Engineer: An arginine stands out at this site, with a pair of binder aspartates against it in the starting design. The target is a head-tail adaptor protein from unclassified Muribaculaceae.

Target sequence: MKAGNLKPLLRVYRPVHTTDPGTGADRTVWERGRVILAERVRHTSTARVENRELFTDYRAEYRLRIQHRLTDTMRVEDTATGTLYAIVGIFPDPANGMLRISCERVND

Starting binder: SNEKEYKKIFKKMGKLLSKKQQKKLLDLFKKLLDEGASDKALNKFKKNAAKVIGVKKSKKLSDLLDDFMESVLDAINKGEQKIFLRVFEKHVNQ

How does the binder sit?

Analyst: Its helix 4 brings Asp66 and Asp67 to that arginine, Arg65, and lays Leu73 on the target's Pro8, Val35, Ile36 and Leu37. Helix 3 meets the target's N-terminal loop. All structures and outcomes here are a model's predictions rather than measurements, and real binding may differ.

Engineer: What comes of alanine in place of the binder's Lys46, on helix 3, and tyrosine in place of Leu65, on helix 4?

Analyst: The predicted effect is positive. Tyr65 takes over Lys46's packing and backbone hydrogen bond with the target's Leu6, something leucine's side chain cannot fully offer, and Ala46 rests on Pro8. The binder's Asp39 also gains salt bridges to Arg11 and Arg32. Neither change can be credited alone, and both carry forward in the current lead.

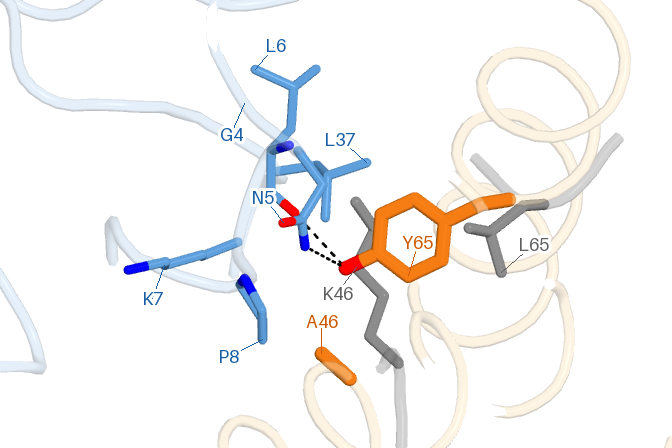
Alanine in place of Lys46 and tyrosine in place of Leu65 near the target's Leu6 and Pro8, with old side chains gray, new ones orange and target residues blue. In every panel, a dashed line is a polar contact in that particular model; the text follows the consensus of the predictions, so the two can differ.

Engineer: And phenylalanine in place of Leu42, on helix 3, with glutamine in place of Met69, on helix 4?

Analyst: That variant is predicted to bind much more weakly. Position 42 loses the target's Val35, while Gln69 and Leu73 no longer reach Pro8. A rigid ring and a polar amide may fit this nonpolar patch poorly.

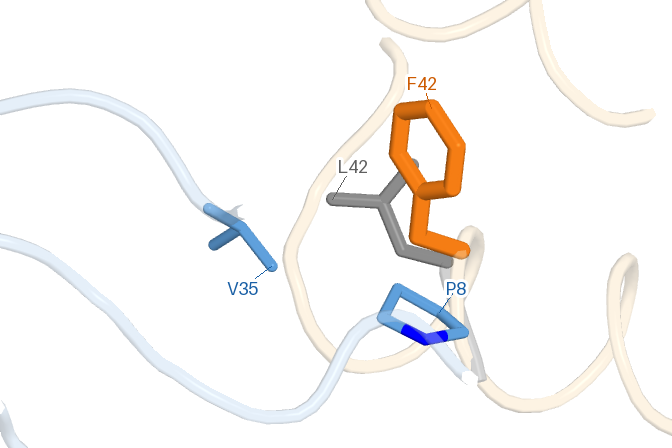
Phenylalanine in place of Leu42, with the target's Pro8 and Val35.

Engineer: What about glutamate in place of both Asp66 and Asp67?

Analyst: This is predicted to weaken binding. Glu66 forms a salt bridge with the target's Arg65, but Asp66's backbone hydrogen bond and Asp67's salt bridge to it disappear. The charges are unchanged, so length probably matters.

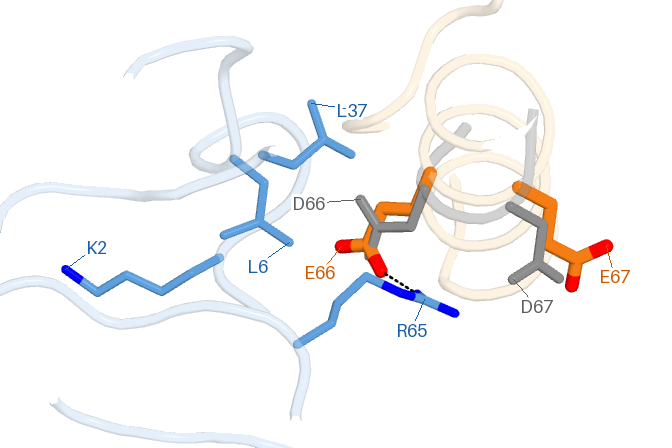
Glutamate in place of Asp66 and Asp67, near the target's Leu6 and Arg65.

Engineer: Tryptophan in place of Leu42 and glutamate in place of Met69?

Analyst: The predicted effect is strongly negative. The binder docks differently, with Trp42 on the target's Arg42 and Glu69 without a steady partner. The patch around Pro8 may not accept so much bulk, a charge, or either.

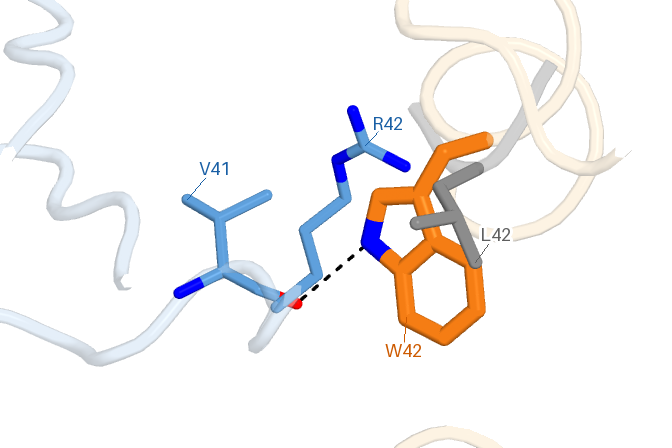
Tryptophan in place of Leu42 by the target's Val41 and Arg42, with the old binder overlaid on the new pose.

Engineer: How about valine in place of Leu42 and glutamine in place of Asp67?

Analyst: It is expected to be a weaker binder. The shorter valine keeps the target's Pro8 but misses Val35. Neutral Gln67 gives up the salt bridge to Arg65, and Asp66 loses that arginine too.

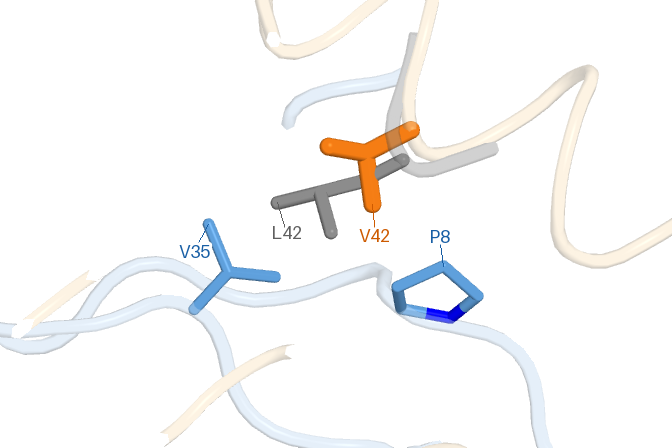
Valine in place of Leu42, with the target's Pro8 and Val35.

Engineer: Suppose we have alanine in place of both Asp39, on helix 3, and Leu73.

Analyst: Binding is predicted to weaken sharply. Ala39 cannot form salt bridges with the target's Arg11 and Arg32, Ala73 retains only Val35 from leucine's patch, and the binder shifts. Lost charge pairing and lost nonpolar cover could each contribute.

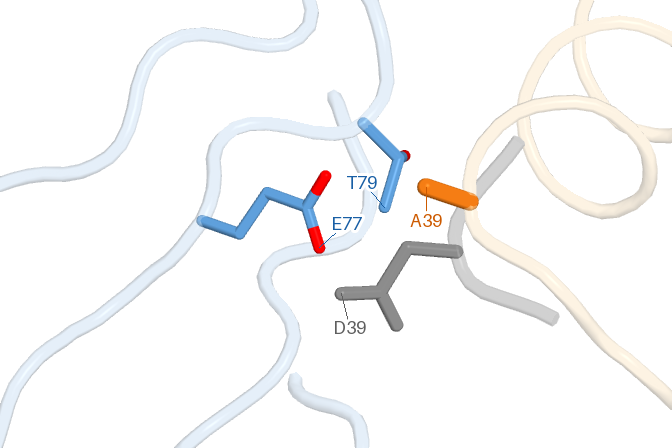
Alanine in place of Asp39 near the target's Glu77 and Thr79, with the old binder overlaid on the new pose.

Engineer: And glutamate in place of Asp39, with leucine in place of Ala50, also on helix 3?

Analyst: The predicted effect is negative. Glu39 keeps the arginine salt bridges but comes close to the target's Glu77, which may repel it. Leu50 gains packing on Gly4, while Leu42 loses Val35.

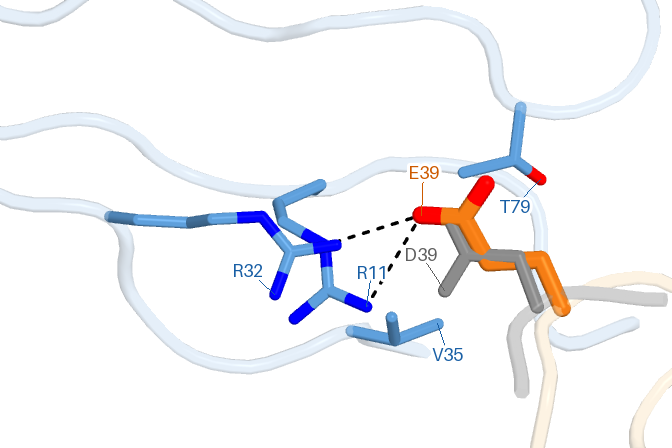
Glutamate in place of Asp39, with the target's Arg11, Arg32, Val35 and Thr79.

Engineer: What of phenylalanine in place of Ser62 and leucine in place of Ser71, both on helix 4?

Analyst: This variant is predicted to bind more tightly. Phe62 only grazes the target's Lys7 and Leu71 has no steady partner, so their own contacts don't explain it. The binder shifts, however. Asp66 pairs with Lys7, and Asn43 hydrogen-bonds to Thr79 and packs on Ala80, while Leu42 and Ala46 leave Pro8 and Tyr65 loses its hydrogen bond. Both changes join the current lead.

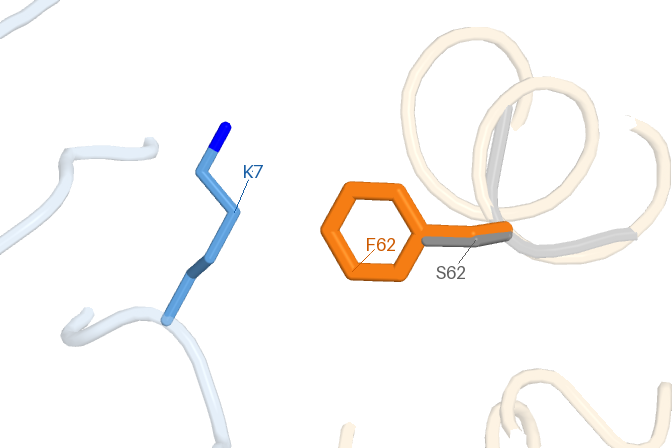
Phenylalanine in place of Ser62 near the target's Lys7, with the old binder overlaid on the new pose.

Engineer: Leucine in place of Asn43, on helix 3, and glutamate in place of Leu73?

Analyst: A far weaker binder is expected, and the model cannot place it reliably. Leucine lacks the amide to hydrogen-bond with the target's Thr79, and glutamate would bring charge against Val35, Ile36 and Leu37. Either could be costly.

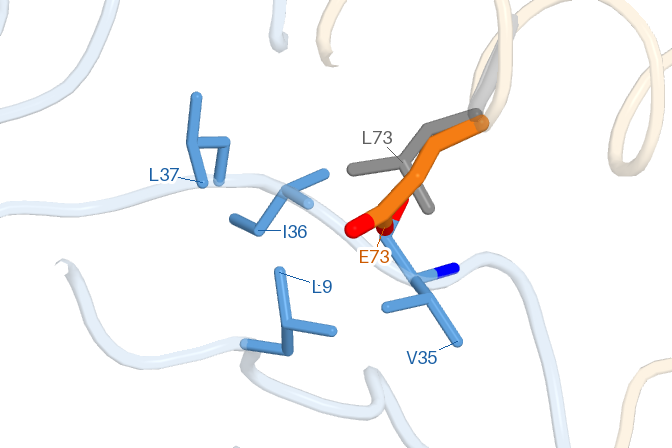
Glutamate in place of Leu73 near the target's Val35, Ile36 and Leu37, with the variant overlaid on the earlier pose.

Engineer: What about aspartate in place of Glu35, on the binder's helix 2, and serine in place of Phe62?

Analyst: The pair is predicted to weaken binding. Position 35 has no steady partner either way. Ser62 hydrogen-bonds to the target's Gly4 backbone and earlier contacts with Pro8 and Leu6 return, but Asp66 loses its salt bridges to Lys7 and Arg65. Phe62 may therefore help by setting the binder's position.

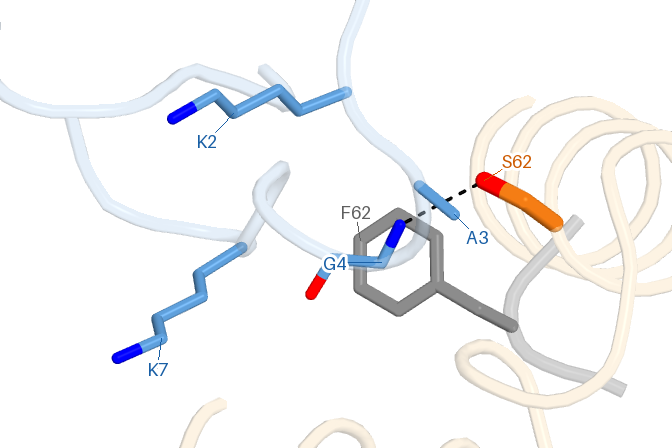
Serine in place of Phe62, near the target's Gly4 and Lys7.

Engineer: And lysine in place of Ala46, again with serine in place of Phe62?

Analyst: The predicted effect is very negative, with no dependable placement. Ala46 lies close to the target's Leu6 and Leu9, where lysine might now be crowded. The starting design accommodates Lys46, so any penalty probably depends on its neighbors.

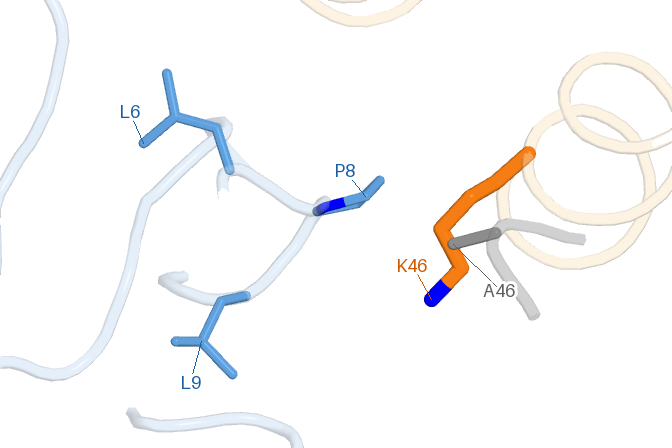
Lysine in place of Ala46, with the target's Leu6, Pro8 and Leu9.

Engineer: Arginine in place of both Lys57, in a binder loop, and Asp66?

Analyst: Much weaker binding is predicted. Position 57 makes no steady contact before or after. Arg66 trades salt bridges with the target's Lys7 and Arg65 for a like charge near Lys7, making charge reversal the likelier cause.

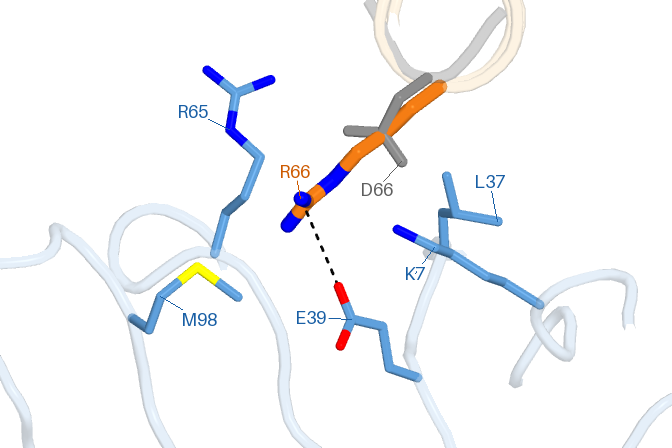
Arginine in place of Asp66, near the target's Lys7 and Arg65.

Engineer: How does threonine in place of Ser58, in that loop, fare with methionine in place of Tyr65?

Analyst: It is expected to be a much weaker binder, and its position is uncertain. Ser58 only brushes the target's Met1, and Tyr65 its Leu6, so the contacts don't account for the loss.

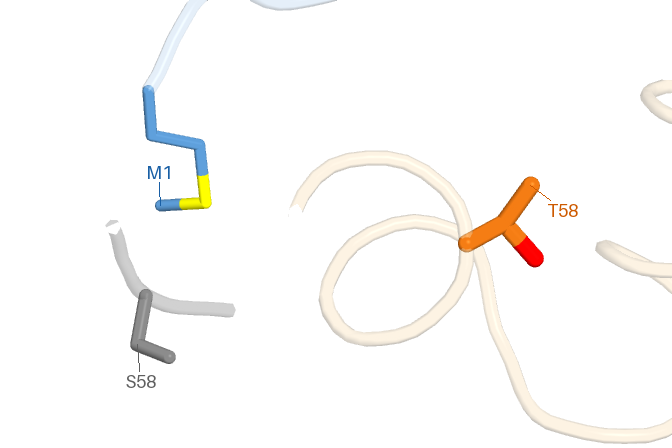
Threonine in place of Ser58 near the target's Met1, with the variant overlaid on the earlier pose.

Engineer: Leucine in place of Lys47, on helix 3, and phenylalanine in place of Met69?

Analyst: These changes are predicted to weaken binding greatly. Yet Leu47 gains packing on the target's Met1, and Phe69 presses on Leu9 and Leu37, which methionine only skims. The contacts leave this unexplained, and extra packing need not mean a better fit.

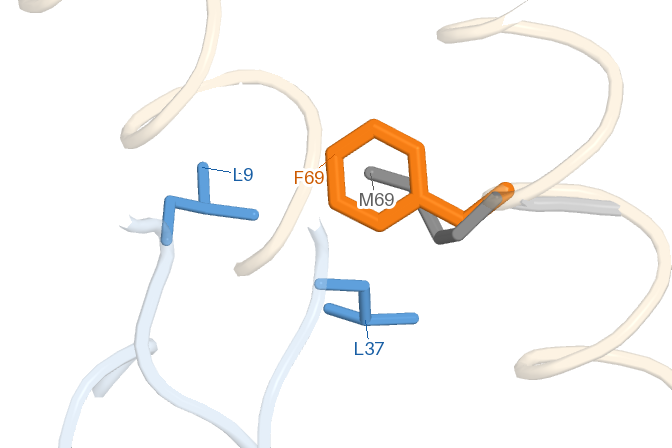
Phenylalanine in place of Met69, with the target's Leu9 and Leu37.

Engineer: What about arginine in place of both Lys47 and Leu73?

Analyst: The predicted effect is strongly negative, and no reliable pose emerges. Position 47 keeps its charge, whereas Arg73 would bring a long, charged side chain onto the target's nonpolar Val35, Ile36 and Leu37. That seems the larger problem.

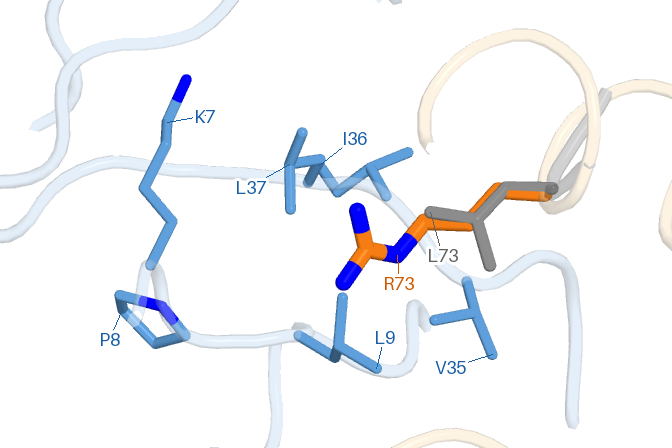
Arginine in place of Leu73 near the target's Val35, Ile36 and Leu37, with the variant overlaid on the earlier pose.

Engineer: And proline in place of Lys56, in the loop, with glutamine in place of Leu73?

Analyst: It is predicted to bind more weakly. The binder sits differently, Pro56 loses lysine's packing on the target's Met1 and Ala3, and Gln73 moves to Gly33 and Arg34. Again the nonpolar strand seems to prefer leucine, though proline may contribute.

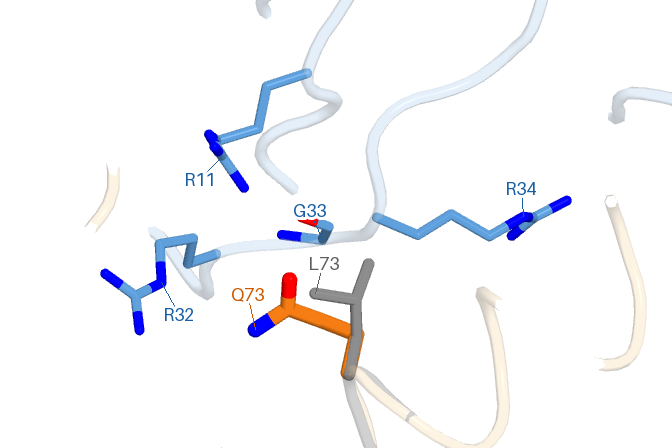
Glutamine in place of Leu73 by the target's Gly33 and Arg34, with the old binder overlaid on the new pose.

Engineer: Leucine in place of Asp39 and valine in place of Lys47?

Analyst: A far weaker binder is expected. Leu39 packs on the target's Val35 and Thr79 but forfeits the salt bridges to Arg11 and Arg32, and Val47 only grazes Lys7. Glu70 also loses its salt bridge to Arg65. The arginine pairing appears worth more than relief from nearby Glu77.

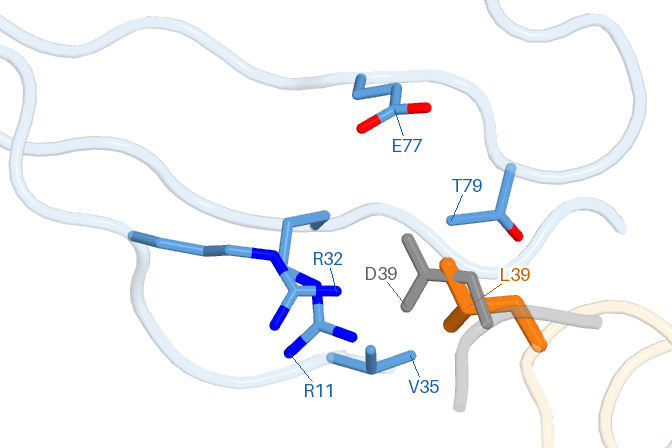
Leucine in place of Asp39, with the target's Arg11, Arg32, Val35, Glu77 and Thr79.

Engineer: What comes of lysine in place of Ala46 and isoleucine in place of Asn77, on helix 4?

Analyst: Binding is predicted to be much weaker, without a trustworthy pose. Asn77 packs on the target's Arg34 and hydrogen-bonds to the Val35 backbone, a bond isoleucine's side chain cannot make. Lys46 may share the blame.

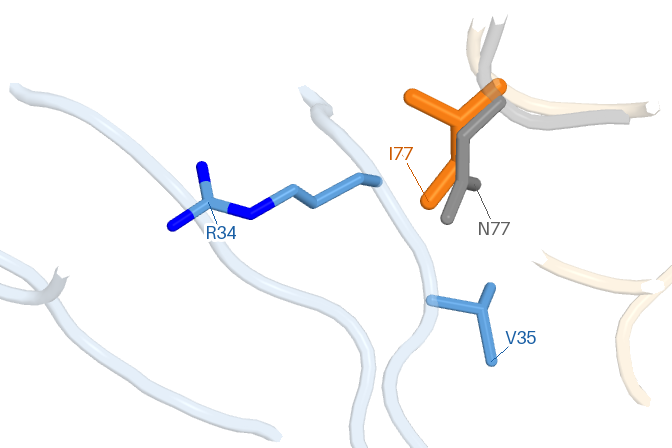
Isoleucine in place of Asn77 near the target's Arg34 and Val35, with the variant overlaid on the earlier pose.

Engineer: Which design is best overall?

Analyst: The current lead, carrying Ala46, Phe62, Tyr65 and Leu71. It is predicted to bind much more tightly than the starting design, with a confidently modelled interface.

Final sequence: SNEKEYKKIFKKMGKLLSKKQQKKLLDLFKKLLDEGASDKALNKFAKNAAKVIGVKKSKKLFDLYDDFMELVLDAINKGEQKIFLRVFEKHVNQ

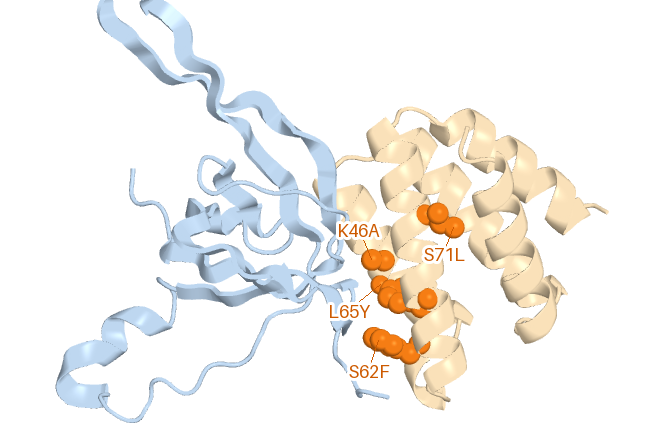
The final complex, with the target pale blue, the binder pale orange and side chains that differ from the start as orange spheres.

Engineer: What does this target want from a binder?

Analyst: The predictions favor acidic side chains flanking a nonpolar center, though paired changes leave each position's share uncertain. The binder's Asp39 meets the target's Arg11 and Arg32, Asp66 meets Lys7 and Arg65, and Asp67 and Glu70 also pair with Arg65. Between them, Leu73 covers Val35, Ile36 and Leu37, with Leu42 on Val35 and Met69 nearby. The amides of Asn43 and Asn77 supply hydrogen bonds at the edges. Small Ala46 and aromatic Phe62 and Tyr65 are favored together, despite little direct contact.

The predictions disfavor lengthening or neutralizing those aspartates, a positive charge at 66, a small, polar or charged residue at 73, and aromatic bulk at 42 or 69.